The starting design is an 88-residue minibinder that sets its beta strands against helices and loops of an EVE domain-containing protein from Alphaproteobacteria. All structures and effects on binding described here are computed rather than measured.

Target sequence: MNYWLMKSEPDAFSYDDLVEKGRAEWDGVRNHAAQGHMRAMRKGDLSIFYHSNIGVEAVGIMEIVGEAAPDSTDETGKWIAVHVAPKEKFEKPVTLKTMKADPKLADMAMIRQSRLSVSPLTAAEFRHIVDLSKG

Starting design: QKELSERIIKFAEEFAKKYPEINAWGVYFPELGLLIVSVESLEEPPDEEKLKNKAKELKEKIEKEFGVKVEMLDDDKGRFSLLVDYNQ

Backbone model:
Amino acid sequence: MNYWLMKSEPDAFSYDDLVEKGRAEWDGVRNHAAQGHMRAMRKGDLSIFYHSNIGVEAVGIMEIVGEAAPDSTDETGKWIAVHVAPKEKFEKPVTLKTMKADPKLADMAMIRQSRLSVSPLTAAEFRHIVDLSKG
Amino acid sequence: QKELSERIIKFAEEFAKKYPEINAWGVYFPELGLLIVSVESLEEPPDEEKLKNKAKELKEKIEKEFGVKVEMLDDDKGRFSLLVDYNQ
Repeated sequence: MNYWLMKSEPDAFSYDDLVEKGRAEWDGVRNHAAQGHMRAMRKGDLSIFYHSNIGVEAVGIMEIVGEAAPDSTDETGKWIAVHVAPKEKFEKPVTLKTMKADPKLADMAMIRQSRLSVSPLTAAEFRHIVDLSKG
Repeated sequence: QKELSERIIKFAEEFAKKYPEINAWGVYFPELGLLIVSVESLEEPPDEEKLKNKAKELKEKIEKEFGVKVEMLDDDKGRFSLLVDYNQ
């Protein structure tokens, strides 16, 4: 089982939108490194759902329920998407400021690889983010 | 492939340190046989032409230093990807 962090602008698609739909295509990813990570995802993998631009915080957990397939919004045929389903909304969102200040999270791919919208987490990093969401 | 990818990533990071307006990092995907080096603008708004020229310069330096073929691809605004496909 692998762990991920995936960014979405809440004006476009929020965690609450995902909960309402029950399942969604994670479409519109047009960055080659993010695409490489998405091609490595497997059903049952877990991801942090991260709100970018507004809030700037991790807000919940989602599960990969559909592996890489052609992105329905891509007319060129070169980009892929995965499908996700909600798993757990955080009681306490974990802000970027909190994550940057935490020595257990300081080396996260999201922090070190600026502007990457899909990034891996270690199991320890994932677990720590979830722990912070409870306290 | 892993060792070569790590050397290329370090090379790209050192290149980017010379230029305060850019960042570079890389990811090796062993299951895909693929290395991606990202070149990103730290300017807001990004100067796309300046960034493109730096990405081309880095592409050429990697090709020369490591003897690999590098494909330069557009990404979203303020980013370019340099691909090394070990599968040919």

On the helical part of the site, binder F29 lies against target A33, G36 and H37, and binder L32 rests on target R39. Binder I36, L73 and S81 gather around target H32, with I36 also reaching A33. Binder W25 spans target A33, Q113 and L116.

The binder's hydrogen bonds run from D75 to target N31 and H32, from N23 and E40 to target S114, and from R79 and the K77 backbone to target R115. Each mutant is compared with the parent sequence, meaning the best design up to that point.

## Mutant 1: F29N

According to the prediction, F29N makes the binder far worse at holding the target. The phenylalanine ring covers target A33, G36 and H37, whereas with asparagine the binder cannot be placed reliably. A small polar amide is probably a poor substitute for a flat, nonpolar ring on this helix surface.

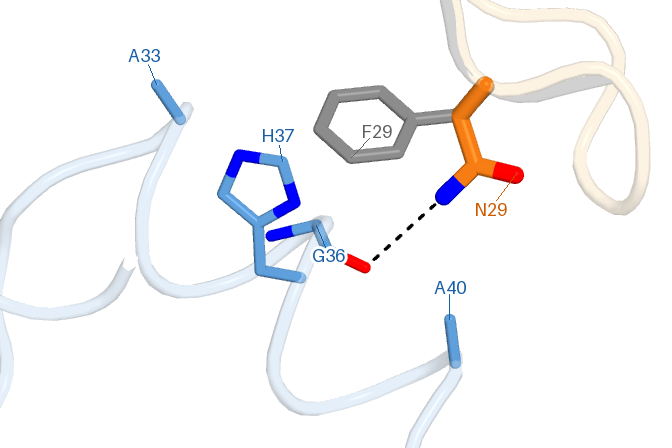
F29N beside target A33, G36, H37 and A40, with the old side chain in gray, the new one in orange and target residues in blue. In every panel, a dashed line is a polar contact in that particular model; the description keeps to bonds found in a majority of the models.

## Mutant 2: D74P

Carrying D74P, the binder forms a stronger predicted interaction with the target than the parent sequence does. Both residues only graze target H32 from the third strand, so direct contacts do not explain the gain. Proline restricts the backbone and may steady the neighbouring binder D75. D74P is carried forward.

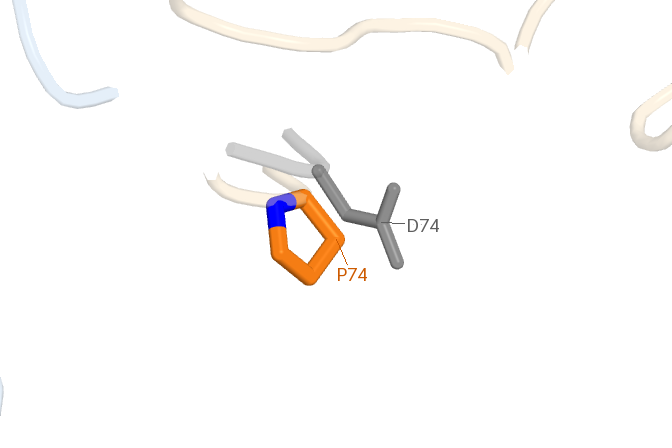
D74P, with no target residue near enough to be drawn.

## Mutant 3: D76W

Against the parent sequence, D76W is predicted to bind more weakly. Binder D76, on the third strand, shares a backbone-to-backbone hydrogen bond with target R30, while tryptophan simply leans on that residue. Binder D75 also loses a hydrogen bond to target H32, and binder R79 and L83 lose contact with target N31 and H32, respectively. The bulky ring appears to disturb the surrounding fit.

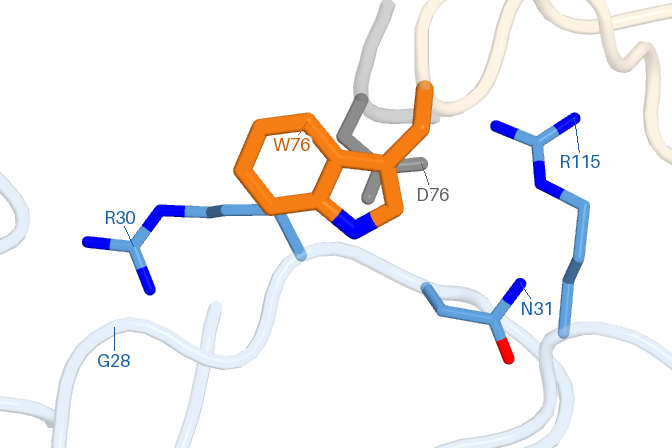
D76W with target G28, R30, N31 and R115.

## Mutant 4: I36W

The prediction is that I36W loosens the binder's hold on the target. From the second strand, isoleucine meets both target H32 and A33, but tryptophan meets only H32. Binder W25 and G26 gain hydrogen bonds to target S114 and Q113, while binder L73, D75 and R79 lose contacts at target N31 and H32. The larger side chain seems to shift the binder on the site.

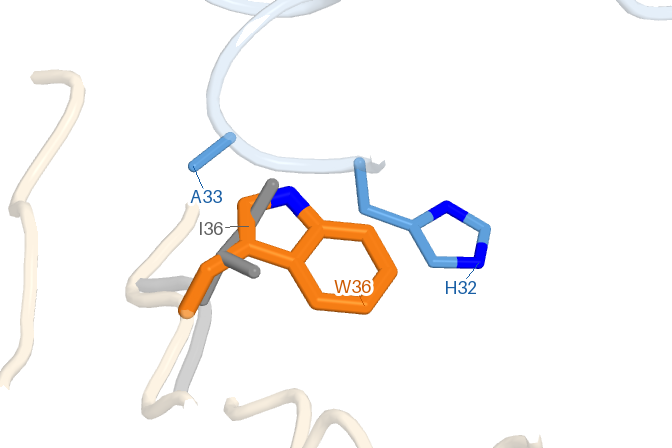
I36W next to target H32 and A33.

## Mutant 5: D75N

With D75N, the modelled interaction is weaker than that of the parent sequence. Asparagine still hydrogen-bonds to target N31 and the H32 backbone, and adds the R30 backbone, but lacks aspartate's bond to the H32 side chain. Binder R79 and L83 also lose packing at target N31 and H32. A new salt bridge from binder D76 to target R115 apparently does not compensate.

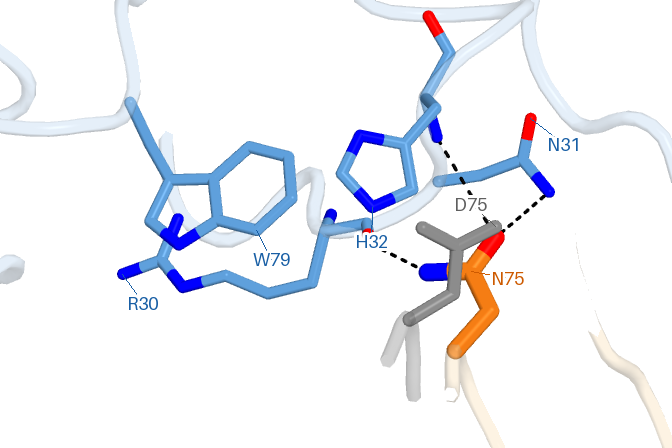
D75N among target R30, N31, H32 and W79.

## Mutant 6: N23T

Relative to the parent sequence, N23T gives stronger predicted binding. In this parent, N23 on the first strand has no persistent contact with the target, and threonine makes none either. Binder L83 loses its contact with target H32, so the interface offers no clear explanation. Threonine's general preference for beta strands may contribute. N23T joins D74P in the parent sequence.

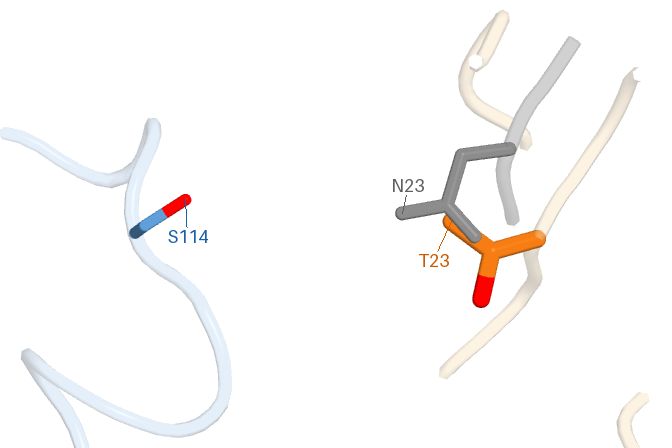
N23T near target S114.

## Mutant 7: D75G

According to the prediction, D75G leaves the binder much less able to hold the target. Aspartate both hydrogen-bonds to and sits against target N31 and H32, while glycine maintains no contact. Removing the side chain probably removes a polar anchor, and it may also make the third strand more flexible.

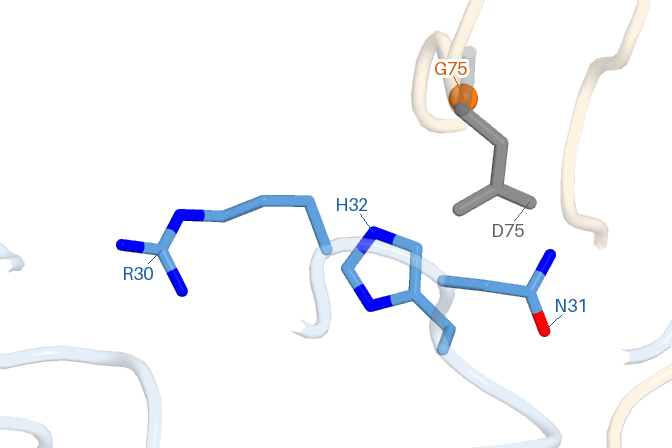
D75G with target R30, N31 and H32.

## Mutant 8: D75H

The binder carrying D75H has a far weaker computed interaction than the parent sequence. No dependable bound arrangement emerges, so the new contacts are unknown. Histidine is larger than aspartate and may not fit where the carboxylate meets target N31 and H32.

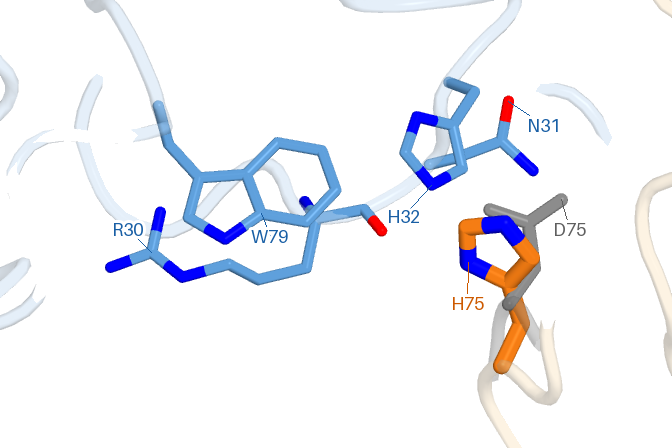
D75H with target R30, N31, H32 and W79.

## Mutant 9: P74L

Compared with the parent sequence, P74L is weaker in predicted binding. Leucine, like proline, only brushes target H32. Proline thus outperforms both a charged and a hydrophobic residue with much the same contact, which suggests that its benefit lies in backbone shape.

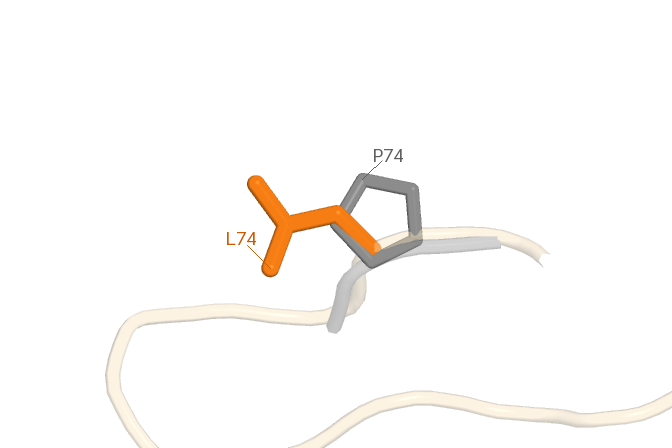
P74L, with no target residue within drawing distance.

## Mutant 10: F29Y

F29Y is predicted to make the binder far worse at holding the target. The packing on target A33, G36 and H37 gives way to an uncertain placement of the binder. Tyrosine adds only a hydroxyl, so an aromatic ring alone appears insufficient. The site may have neither room nor a hydrogen-bond partner for a polar tip.

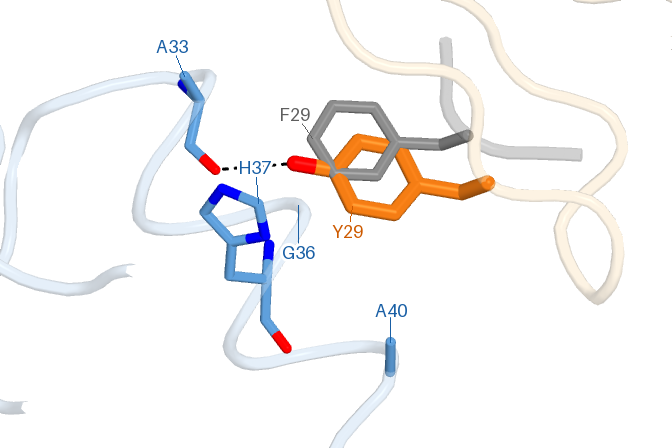
F29Y beside target A33, G36, H37 and A40.

## Mutant 11: L32E+D75Y+R79E

Carrying L32E+D75Y+R79E, the binder is expected to interact far more weakly than the parent sequence. In its loop, binder E32 lies against target R39 as leucine does, without forming a salt bridge. Binder Y75 contacts target R30 and N31 but gives up H32, as does binder S81. Binder E79 leaves target R115 for a hydrogen bond to N31. The other results at position 75 make D75Y a plausible contributor, but the effects cannot be separated.

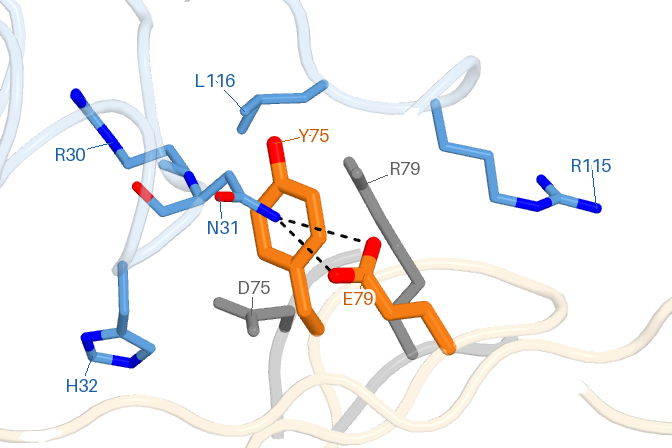
D75Y and R79E with target R30, N31, H32, R115 and L116.

## Mutant 12: F29N

Against a parent sequence that now includes N23T+D74P, F29N again gives far weaker predicted binding. Without the ring over target A33, G36 and H37, the binder has no well-defined position. The substitutions retained elsewhere evidently cannot make up for its loss.

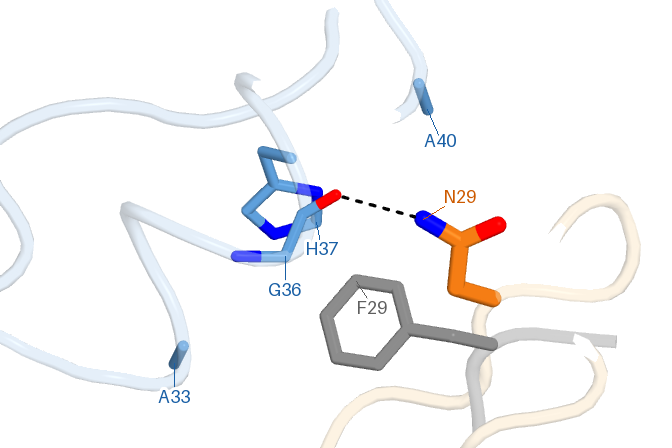
F29N with target A33, G36, H37 and A40.

## Mutant 13: V27L+F29N+G78W

In the prediction, V27L+F29N+G78W greatly weakens the binder's hold. In the parent sequence, V27 lightly touches target H37, F29 covers the same helix, and the G78 backbone hydrogen-bonds to target R115. The mutant's placement is too uncertain to assign contacts. F29N alone causes a large loss, so little can be inferred about the other two substitutions.

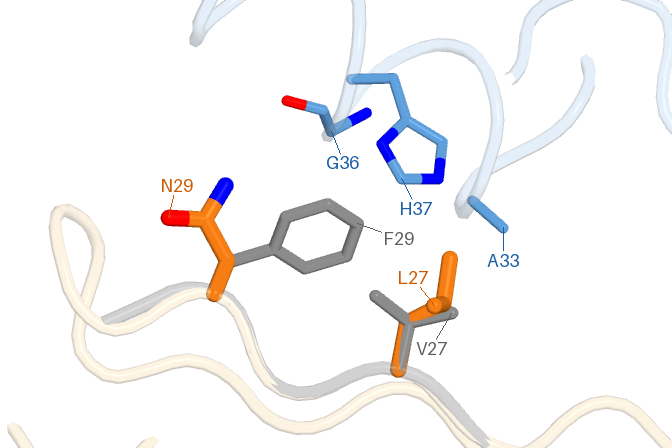
F29N and V27L, with the mutant laid onto the earlier design's pose beside target A33, G36 and H37.

## Mutant 14: R79M

With R79M, the binder forms a stronger modelled interaction than the parent sequence. Binder R79, on the fourth strand, hydrogen-bonds to the backbone of target R115 but also brings two positive charges together. Methionine keeps the packing against R115 without the charge, which probably relieves repulsion.

The backbones of binder K77 and G78 lose their bonds to R115. Meanwhile, binder E40 gains hydrogen bonds to target S114 and the R115 backbone, and binder V27 settles against target H37. R79M is carried forward.

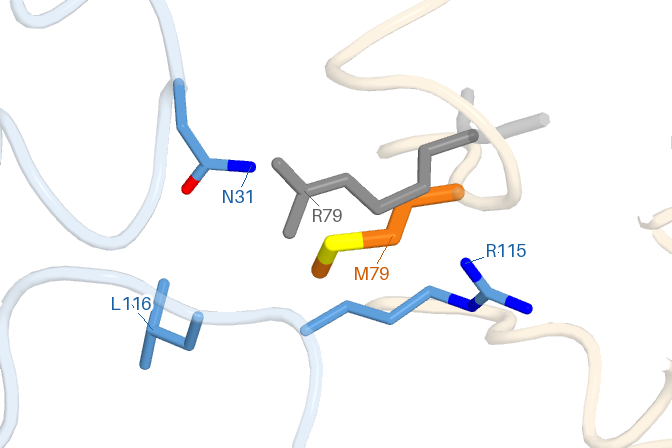
R79M with target N31, R115 and L116.

## Mutant 15: T23N+L73A+D75S

Set against the parent sequence, T23N+L73A+D75S is predicted to bind more strongly. The restored binder N23 hydrogen-bonds to the backbone of target R112. Binder A73 largely withdraws from target H32, and binder S75 keeps a hydrogen bond to target N31 alone. Binder K77 regains its backbone bond to target R115, while binder V27 and S81 lose packing and binder E31 loses a salt bridge with target R42.

Given these losses, the contacts do not readily explain the gain, and no single substitution can be credited. All three pass into the parent sequence.

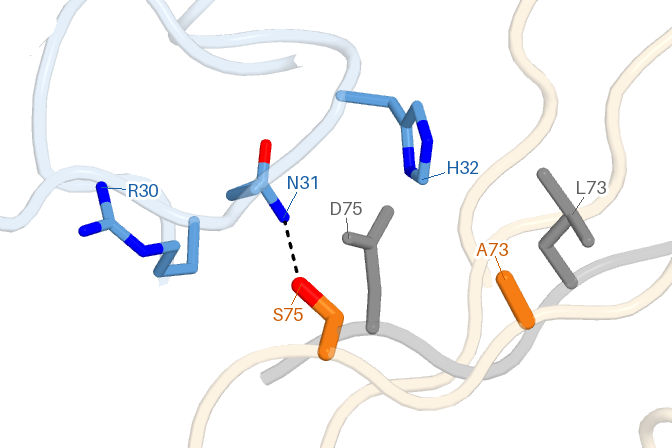
D75S and L73A near target R30, N31 and H32.

## Mutant 16: W25Y+E60N+K77I

According to the prediction, W25Y+E60N+K77I makes the binder worse at holding the target. On the first strand, tryptophan reaches target A33, Q113 and L116, whereas tyrosine retains only Q113. Binder I77 loses the loop's backbone bond to target R115, and position 60, in the binder's second helix, has no lasting target contact with either residue. The smaller ring and the altered loop are both possible causes.

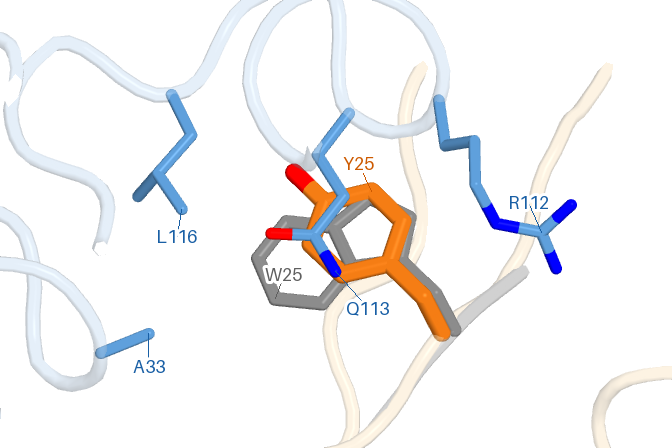
W25Y with target A33, R112, Q113 and L116.

## Mutant 17: F29R

Carrying F29R, the binder has a far weaker predicted interaction than the parent sequence. Arginine touches target G36 and bonds to its backbone but no longer covers A33 or H37. Binder L32 and K77 lose their contacts with target R39 and R115, although binder P46 now meets R115. A flexible, charged side chain seems unable to replace the nonpolar ring, even with an added hydrogen bond.

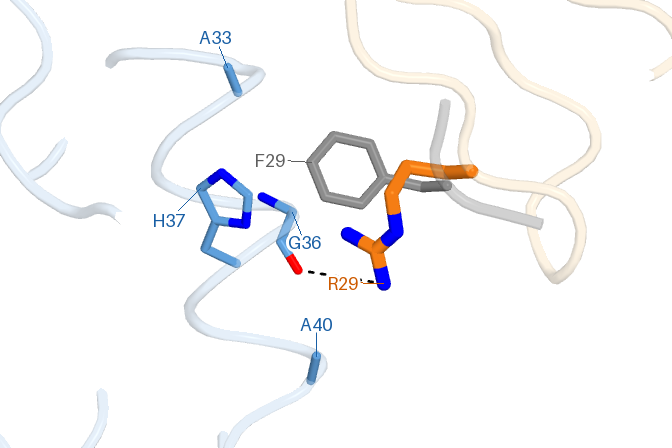
F29R beside target A33, G36, H37 and A40.

## Final design and target preferences

The best design is mutant 15, which differs from the start by L73A+D74P+D75S+R79M. It is predicted to bind far better than the starting design, and its interface is modelled with confidence.

Final sequence: QKELSERIIKFAEEFAKKYPEINAWGVYFPELGLLIVSVESLEEPPDEEKLKNKAKELKEKIEKEFGVKVEMAPSDKGMFSLLVDYNQ

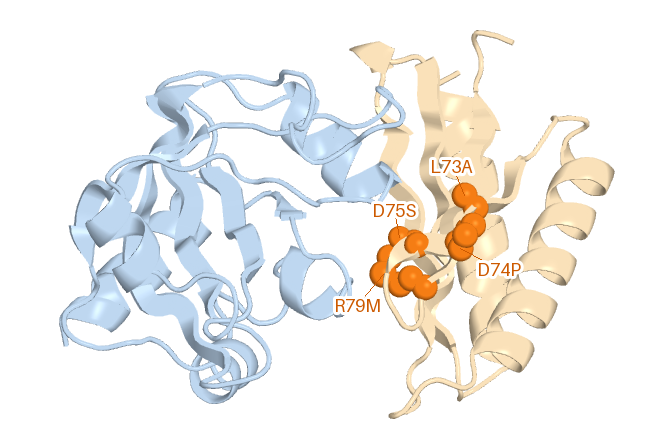
The whole final complex, with the target in pale blue, the binder in pale orange and side chains that differ from the start as orange spheres.

The predictions favor a hydrophobic centre built on binder F29, which covers target A33, G36 and H37. Asparagine, tyrosine and arginine all fare far worse there. Beside it, isoleucine is preferred to tryptophan at binder position 36, against target H32 and A33. Binder W25 spans target A33, Q113 and L116, and binder L32 rests on target R39, although both are varied only in combination.

At target N31, the predictions favor a small hydrogen-bonding side chain at binder position 75: aspartate, or serine in the company of N23 and A73. Proline is preferred at position 74, probably for its backbone shape. Around target R115, the favored arrangement is neutral packing from binder M79, supported in the final model by hydrogen bonds from binder E40, a salt bridge from E44, and backbone bonds from S41, E43 and K77.

On the same evidence, a binder should avoid polar or charged groups at position 29, tryptophan at 36 or 76, glycine, asparagine or a bulky ring at 75, and a positive charge at 79 next to target R115.